Client: The site on this acyl-CoA thioesterase from Sphingomonadaceae mixes hydrophobic strands with polar loops and several arginines. How does a nanobody cover the greasy part while satisfying the polar groups around it?

The target sequence is: MNGHIFGGWILSQMDIAAGIAAGVRAKGPVATIAIDGMKFLRPILLGDLLSVYADVRRVGNTSLTIDVEVMVQRRGTMEEMVVTQGVFVFVAIGEDGRPRPVPKE

The starting nanobody is: QVQLQESGGGLVQAGGSLRLSCKASGITVSTYIMTWYRQAPGKERELVALIYPNGVTGTVDSVKGRFTISRDNVQNTVYLEMNNLKPEDTAVYYCNAEGPFEPVDYWGQGTQVTVSS

Co-folded model of the target and the binder:
Amino acid sequence: MNGHIFGGWILSQMDIAAGIAAGVRAKGPVATIAIDGMKFLRPILLGDLLSVYADVRRVGNTSLTIDVEVMVQRRGTMEEMVVTQGVFVFVAIGEDGRPRPVPKE
Amino acid sequence: QVQLQESGGGLVQAGGSLRLSCKASGITVSTYIMTWYRQAPGKERELVALIYPNGVTGTVDSVKGRFTISRDNVQNTVYLEMNNLKPEDTAVYYCNAEGPFEPVDYWGQGTQVTVSS
């Protein structure tokens, strides 16, 4: 047993968090079309307390660019550190999966 | 430096067909979200069709089955094939390039499509 969290799992958590942020801003469904700038800075260990932060970097005509950062608090030490970062791009879609523009504020 | 140049517009009878072209320079169309918009007089510009960098395409419901977007990466050109045209398709059609990671986007000058009944 390794005690490390698989990278695929953390990618899923990042995508969920980013998708929520994108969906709130887009006022409706979104789909992931690109991920870039992934940095796996430190391992995620069993017992870590994870926080995923998603922030809208840019709103385009049909797309949203979301900065995502994963922080952990190590079990037993209260140490906080950034462990993973990435940039996720979403597109606004309708309930039928067809493209739509991102609404104005 | 970046230019999007639309062509292929004109006057056509209802039921007819046109093919619009958007030739790009200064960018590579396969790395951008390439989109066709249209604007009829007195109306807001509306999305018509798009093609993502991965090649997936989409159209809005009003042109479903009639319009097809495509891309030629060798010619660095995006096309909109418009079939079974209706008077309500009359508009200036604009090509747009939106970078998924860049904070800027690019627009062409537009090409007029007029559909007579």
């Amino acid at each position: 047993m390794n005690g490390h969290i698989f990278g695929g799992w953390i990618l899923s958590q990042m995508d969920i968090a980013a998708g929520i942020a994108a969906g709130v801003r887009a006022k409706g469904p979104v789909a992931t079309i690109a991920i870039d700038g992934m940095k796996f800075l430190r391992p995620i260990l069993l017992g870590d307390l994870l926080s995923v932060y998603a922030d809208v970097r840019r709103v385009g005509n049909t797309s949203l660019t979301i900065d995502v950062e994963v922080m952990v608090q190590r079990r037993g030490t209260m140490e906080e550190m950034v462990v993973t970062q990435g940039v996720f791009v979403f597109v606004a879609i309708g309930e039928d999966g067809r493209p739509r523009p991102v609404p104005k504020e | 430096q970046v230019q999007l140049q639309e062509s292929g517009g004109g006057l056509v009878q209802a039921g007819g067909s046109l093919r619009l072209s958007c030739k790009a320079s200064g960018i590579t169309v396969s790395t951008y979200i390439m989109t066709w918009y249209r604007q009829a007089p007195g109306k807001e510009r509306e999305l018509v069709a798009l093609i993502y960098p991965n090649g997936v395409t989409g159209t809005v419901d009003s042109v479903k089955g009639r319009f097809t977007i495509s891309r030629d990466n060798v010619q660095n050109t995006v096309y909109l094939e418009m079939n079974n045209l209706k008077p309500e398709d009359t508009a200036v059609y604009y090509c747009n390039a939106e970078g998924p990671f860049e904070p800027v986007d690019y627009w062409g000058q537009g090409t007029q499509v007029t559909v007579s009944s």

Consultant: We can examine that round by round, comparing each variant with the parent sequence, the best design up to that point. All structures and binding outcomes here are computed, not measured. Numbering runs sequentially along each chain, with no antibody scheme.

Client: Start with G58E in the binder's CDR2, where the glycine only grazes target P99.

Consultant: The variant is a far poorer predicted binder, with no reliable pose. There may be little room for a side chain here, or the backbone may need glycine's flexibility.

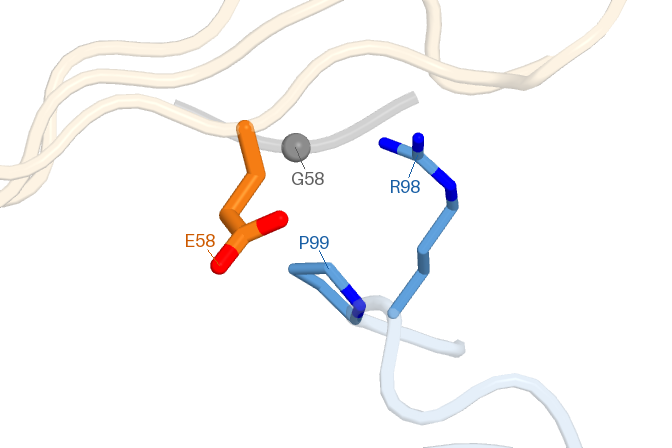
G58E is shown near target R98 and P99, with the old side chain gray, the new one orange and target residues blue. The close-ups each come from a single predicted structure, whose polar contacts are dashed; the description keeps to bonds found in a majority of the models.

Client: What about P100D in CDR3? The proline rests on target V89, and its backbone hydrogen-bonds to target T65.

Consultant: The modelled interaction gets much weaker, and the binder's placement is uncertain. Aspartate probably pays heavily for shedding water against a hydrophobic strand.

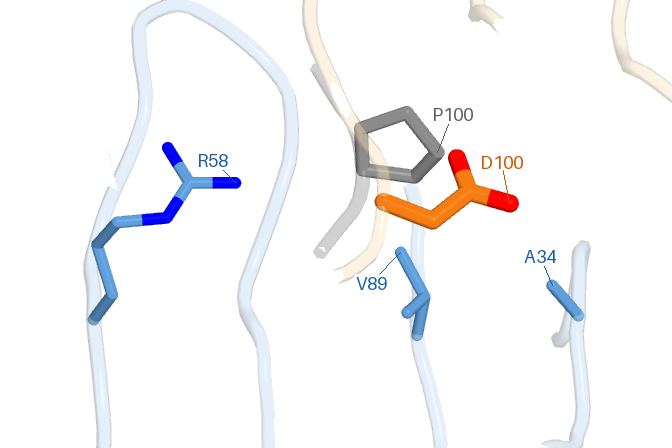
P100D is shown with target A34, R58 and V89.

Client: Binder Y52, in CDR2, lies against target I33 and V91. How does Y52I fare?

Consultant: It is a much poorer predicted binder and finds no dependable pose. Isoleucine is hydrophobic, but its short, branched shape may not cover what the flat ring covers.

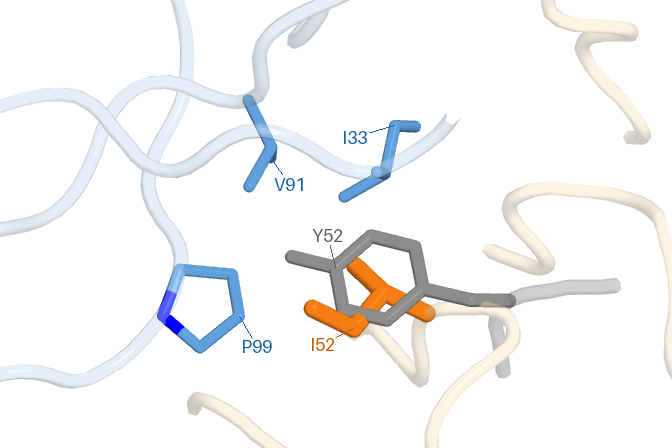
Y52I is shown with target I33, V91 and P99.

Client: And Y52H, putting a different ring against those same residues?

Consultant: The modelled interaction weakens sharply, leaving the pose unresolved. Histidine is smaller and its ring more polar, so aromatic character alone seems insufficient.

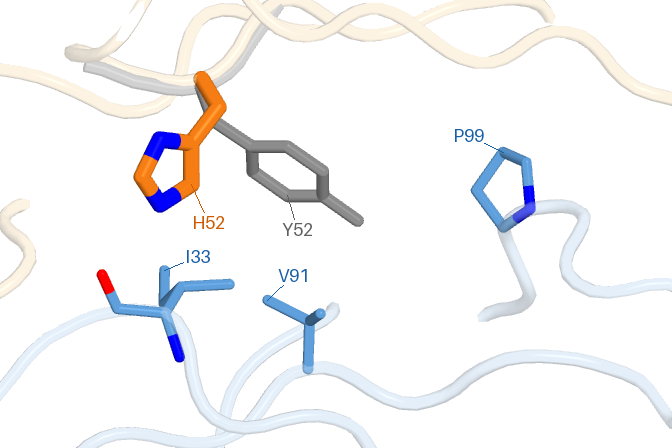
Y52H, laid onto the parent's pose, is shown with target I33, V91 and P99.

Client: In CDR3, F101 spreads over target A34, D36, V87 and V89. What does F101V do?

Consultant: It gives a far poorer predicted binder, without a trustworthy pose. Valine is probably too short to span neighbouring strands as the phenyl ring does.

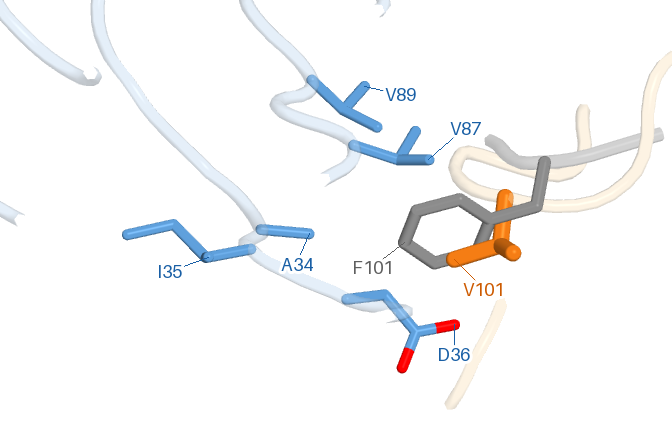
F101V is shown with target A34, I35, D36, V87 and V89.

Client: Consider I33T+Y52I+T59K. The binder's I33, in CDR1, touches the target's own I33, Y52 covers target I33 and V91, and T59 hydrogen-bonds to target R98.

Consultant: The modelled interaction gets much weaker, and no clear pose emerges. Y52I alone already does that, so we cannot tell whether the more polar threonine or a lysine near an arginine adds a penalty.

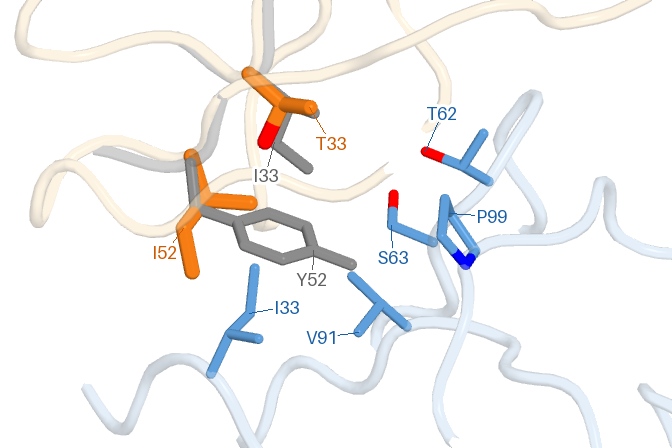
Y52I and I33T, laid onto the parent's pose, are shown with target I33, T62, S63, V91 and P99.

Client: Binder E102, in CDR3, hydrogen-bonds to target R58 through its backbone. What happens with E102R?

Consultant: The result is a far poorer predicted binder that cannot be placed with confidence. Arginine could make the same backbone bond, so the cause may be positive charge near an arginine-rich surface, or an altered loop shape.

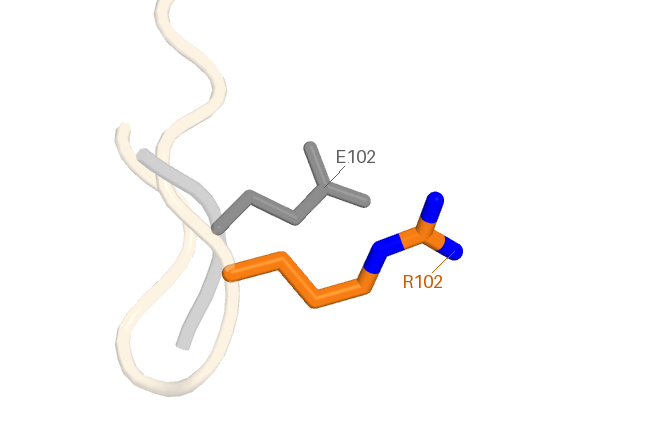
E102R is shown with no target residue close enough to be drawn.

Client: N54, in the binder's CDR2, has no lasting contact with the target. How about N54T?

Consultant: The modelled interaction becomes much weaker, with no settled pose. The contacts do not explain it, though a side chain that branches next to the backbone might distort the turn.

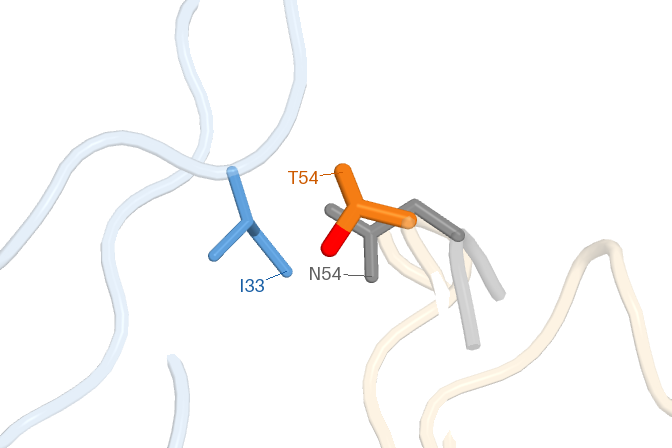
N54T is shown with target I33.

Client: Take N96R+E102P+D105W, all in CDR3. N96 brushes target N61, D105 hydrogen-bonds to it, and E102 has its backbone bond to target R58.

Consultant: Together they make a much poorer predicted binder, and its pose is unreliable. Lost acids, added bulk near target N61 and a proline-constrained backbone are all plausible causes, and this round cannot separate them.

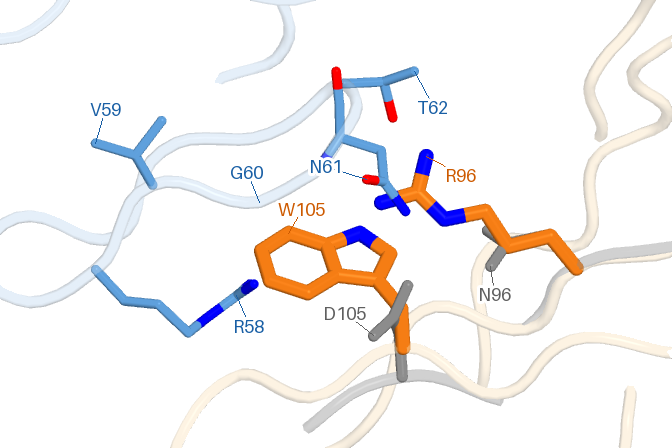
D105W and N96R, laid onto the parent's pose, are shown with target R58, V59, G60, N61 and T62.

Client: What of V104A, at a CDR3 position with no persistent target contact?

Consultant: This is a better predicted binder, and it becomes the parent sequence. The alanine makes no steady contact either, but other binder residues do: L47 now reaches target R100, N96 hydrogen-bonds to target N61, and F101 touches target I35. Binder E98 loses its salt bridge to target R58. The smaller side chain may let the loop seat itself differently.

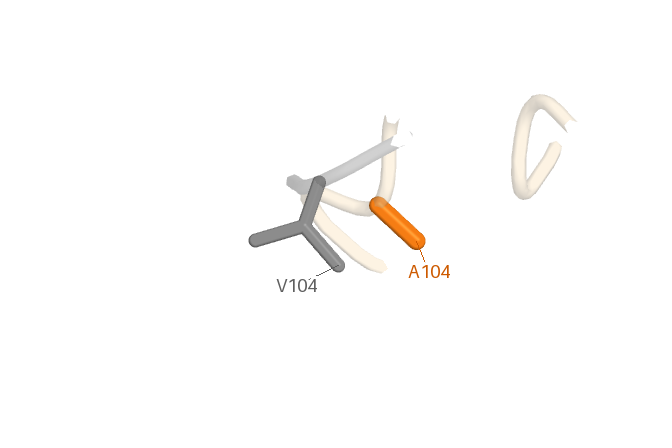
V104A is shown with no target residue close enough to be drawn.

Client: On that parent, binder Y52 still lies on target I33 and V91. What does Y52Q give?

Consultant: The modelled interaction gets far weaker. Glutamine keeps the contact with target I33 but loses V91, which suggests that a flexible, polar chain is a poor substitute for the broad ring.

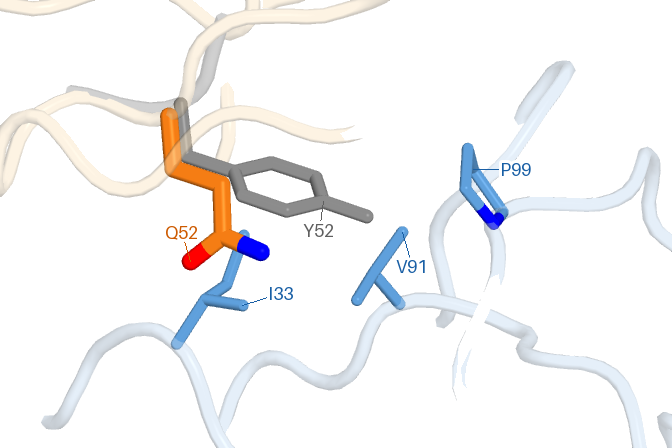
Y52Q is shown with target I33, V91 and P99.

Client: And Y52F, which removes only the hydroxyl from the ring on target I33 and V91?

Consultant: That too is a much poorer predicted binder, lacking a credible pose. Tyrosine shows no hydrogen bond to the target, so the contacts leave this unexplained. Its hydroxyl may matter for fit or for the binder's own structure.

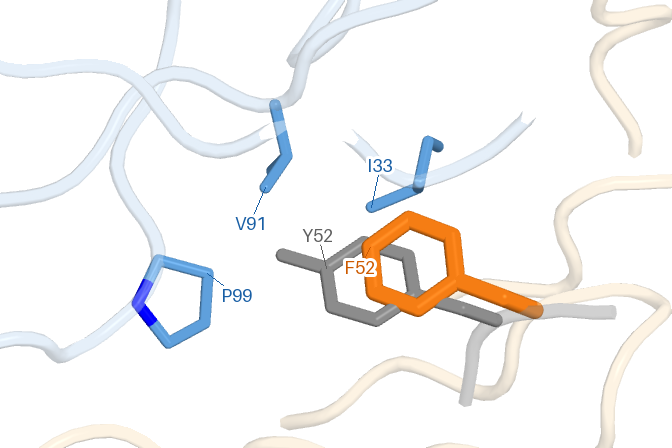
Y52F is shown with target I33, V91 and P99.

Client: How does I33F go, where the binder's isoleucine meets target I33?

Consultant: The modelled interaction is greatly weakened, and no firm pose remains. Both side chains are hydrophobic, so the likely problem is shape, with a rigid ring crowding a space that suits isoleucine.

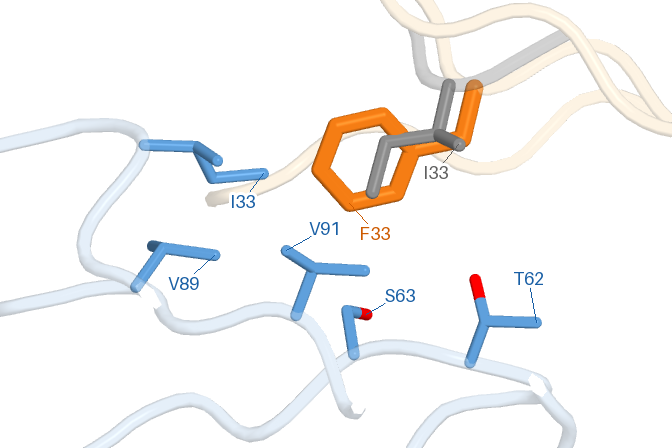
I33F is shown with target I33, T62, S63, V89 and V91.

Client: Now T59R+E98L+P100W. T59 hydrogen-bonds to target R98. E98 lies against target G60 and N61 and hydrogen-bonds along N61, T62 and S63. P100 rests on target V89, with backbone bonds to R58 and T65.

Consultant: The combination is a far poorer predicted binder with an uncertain pose. Leucine cannot supply glutamate's hydrogen bonds, which makes E98L a natural suspect. But arginine beside target R98, or tryptophan's bulk, could also be responsible.

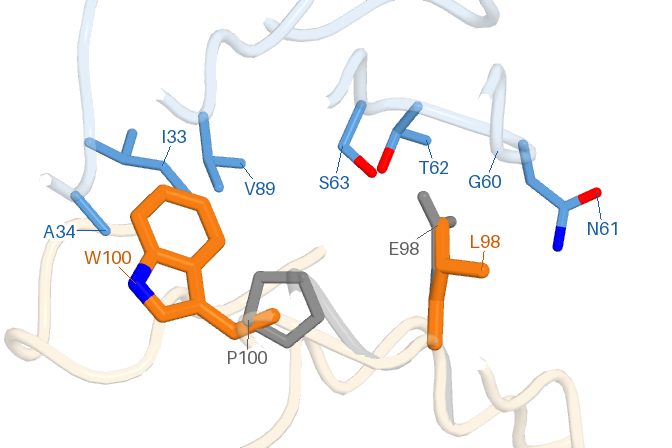
P100W and E98L, laid onto the parent's pose, are shown with target I33, A34, G60, N61, T62, S63 and V89.

Client: What about G58D, a shorter acid at the glycine that skims target P99?

Consultant: The modelled interaction again gets much weaker, without a dependable pose. Neither acid profits from having target R98 nearby. That fits a need for glycine, although these variants cannot distinguish size from charge.

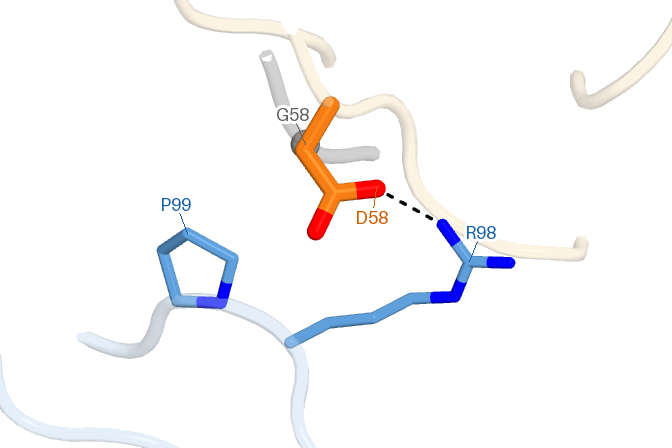
G58D is shown with target R98 and P99.

Client: In CDR3, G99 and E102 make backbone hydrogen bonds to target R58, and D105 bonds to target N61. How does G99Y+E102D+D105P fare?

Consultant: It is a much poorer predicted binder, and its position on the target is unclear. Removing a glycine and adding a proline could reshape the loop, and proline cannot replace aspartate's polar side chain. No single replacement can be blamed.

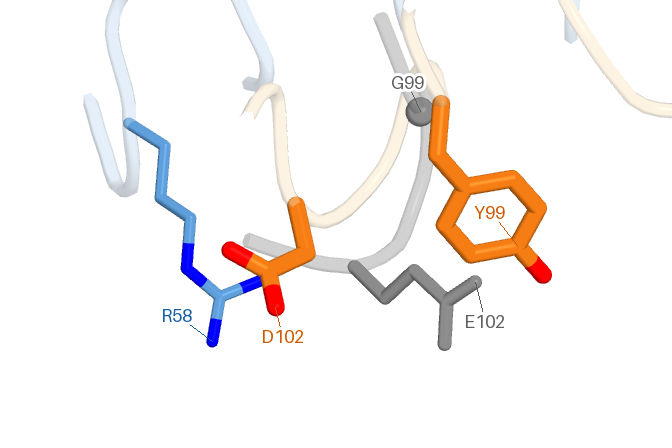
E102D and G99Y are shown with target R58.

Client: Binder L50, in CDR2, sits against target T62 and P99. What does L50I do?

Consultant: The modelled interaction gets stronger, and L50I joins V104A in the parent sequence. Isoleucine touches the same target residues, so the contacts do not explain the gain. Its branching may fit more snugly or steady the binder's strand.

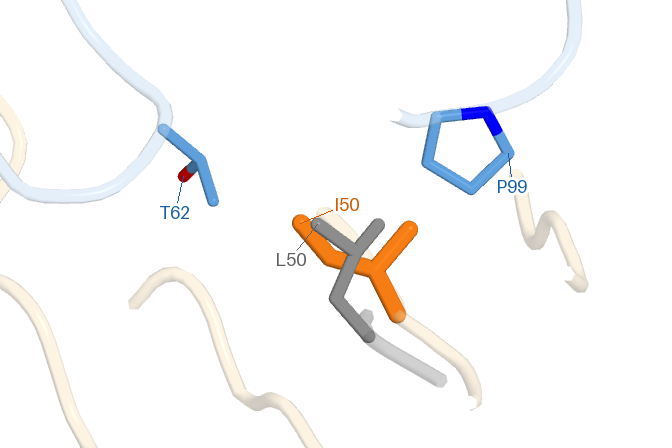
L50I is shown with target T62 and P99.

Client: Consider N54S+V56A+P100Y. Neither N54 nor V56 stays in touch with the target, while P100 has its contact with target V89 and its backbone bonds to R58 and T65.

Consultant: This variant is a better predicted binder, and the whole set is carried forward. Y100 keeps target V89 and the T65 bond and extends onto I33 and A34, while S54 and A56 make no steady contact. Binder L47 gains target P101, F101 loses target I35, and positions 100 and 102 lose their backbone bonds to target R58. Wider coverage of the hydrophobic strands is a plausible reason, but P100Y is never tested alone.

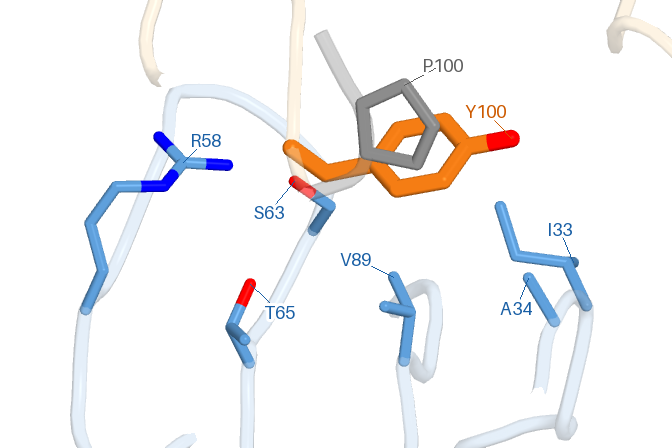
P100Y is shown with target I33, A34, R58, S63, T65 and V89.

Client: And I33L+N96R+F101L? Binder I33 touches target I33, N96 hydrogen-bonds to target N61, and F101 covers target A34, D36, V87 and V89.

Consultant: The modelled interaction gets far weaker, with no convincing pose. Losing the phenyl ring echoes F101V, but the other replacements could contribute too.

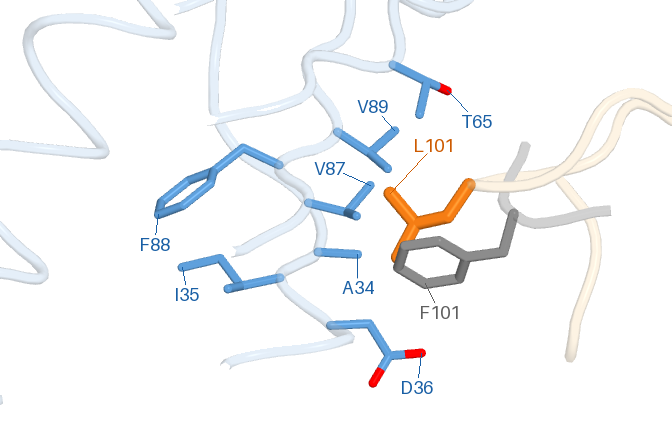
F101L, laid onto the parent's pose, is shown with target A34, I35, D36, T65, V87, F88 and V89.

Client: Which design comes out best overall?

Consultant: The one with L50I+N54S+V56A+P100Y+V104A. It is a far better predicted binder than the start, and its interface is modelled with confidence.

Its sequence is: QVQLQESGGGLVQAGGSLRLSCKASGITVSTYIMTWYRQAPGKERELVAIIYPSGATGTVDSVKGRFTISRDNVQNTVYLEMNNLKPEDTAVYYCNAEGYFEPADYWGQGTQVTVSS

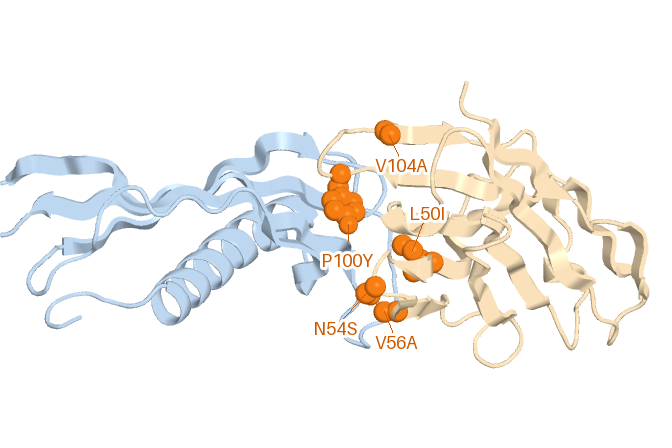
The final complex is shown with the target pale blue, the binder pale orange and the side chains that differ from the start as orange spheres.

Client: So what does this target want from a binder?

Consultant: The predictions favor well-fitted hydrophobic cover over the target's I33, A34, V87, V89 and V91. In the binder, that means isoleucine at 33, tyrosine specifically at 52 and phenylalanine at 101. Tyrosine suits 100, at least alongside S54 and A56. Isoleucine at 50 and framework L47 cover the target loop around P99.

The polar edge is met by binder E98, which hydrogen-bonds along target N61 to S63, and by N96 and D105 at target N61. The backbones of binder G99 and T59 engage target R58 and R98. These roles rest on the modelled contacts, since none of these positions is changed alone.

The predictions disfavor acids at binder 58, aspartate at 100, arginine at 102, threonine at 54, phenylalanine at 33, valine at 101 and every replacement tried at 52. They favor keeping the main contacts while making modest changes around them, including a small alanine at 104, which has no steady contact with the target.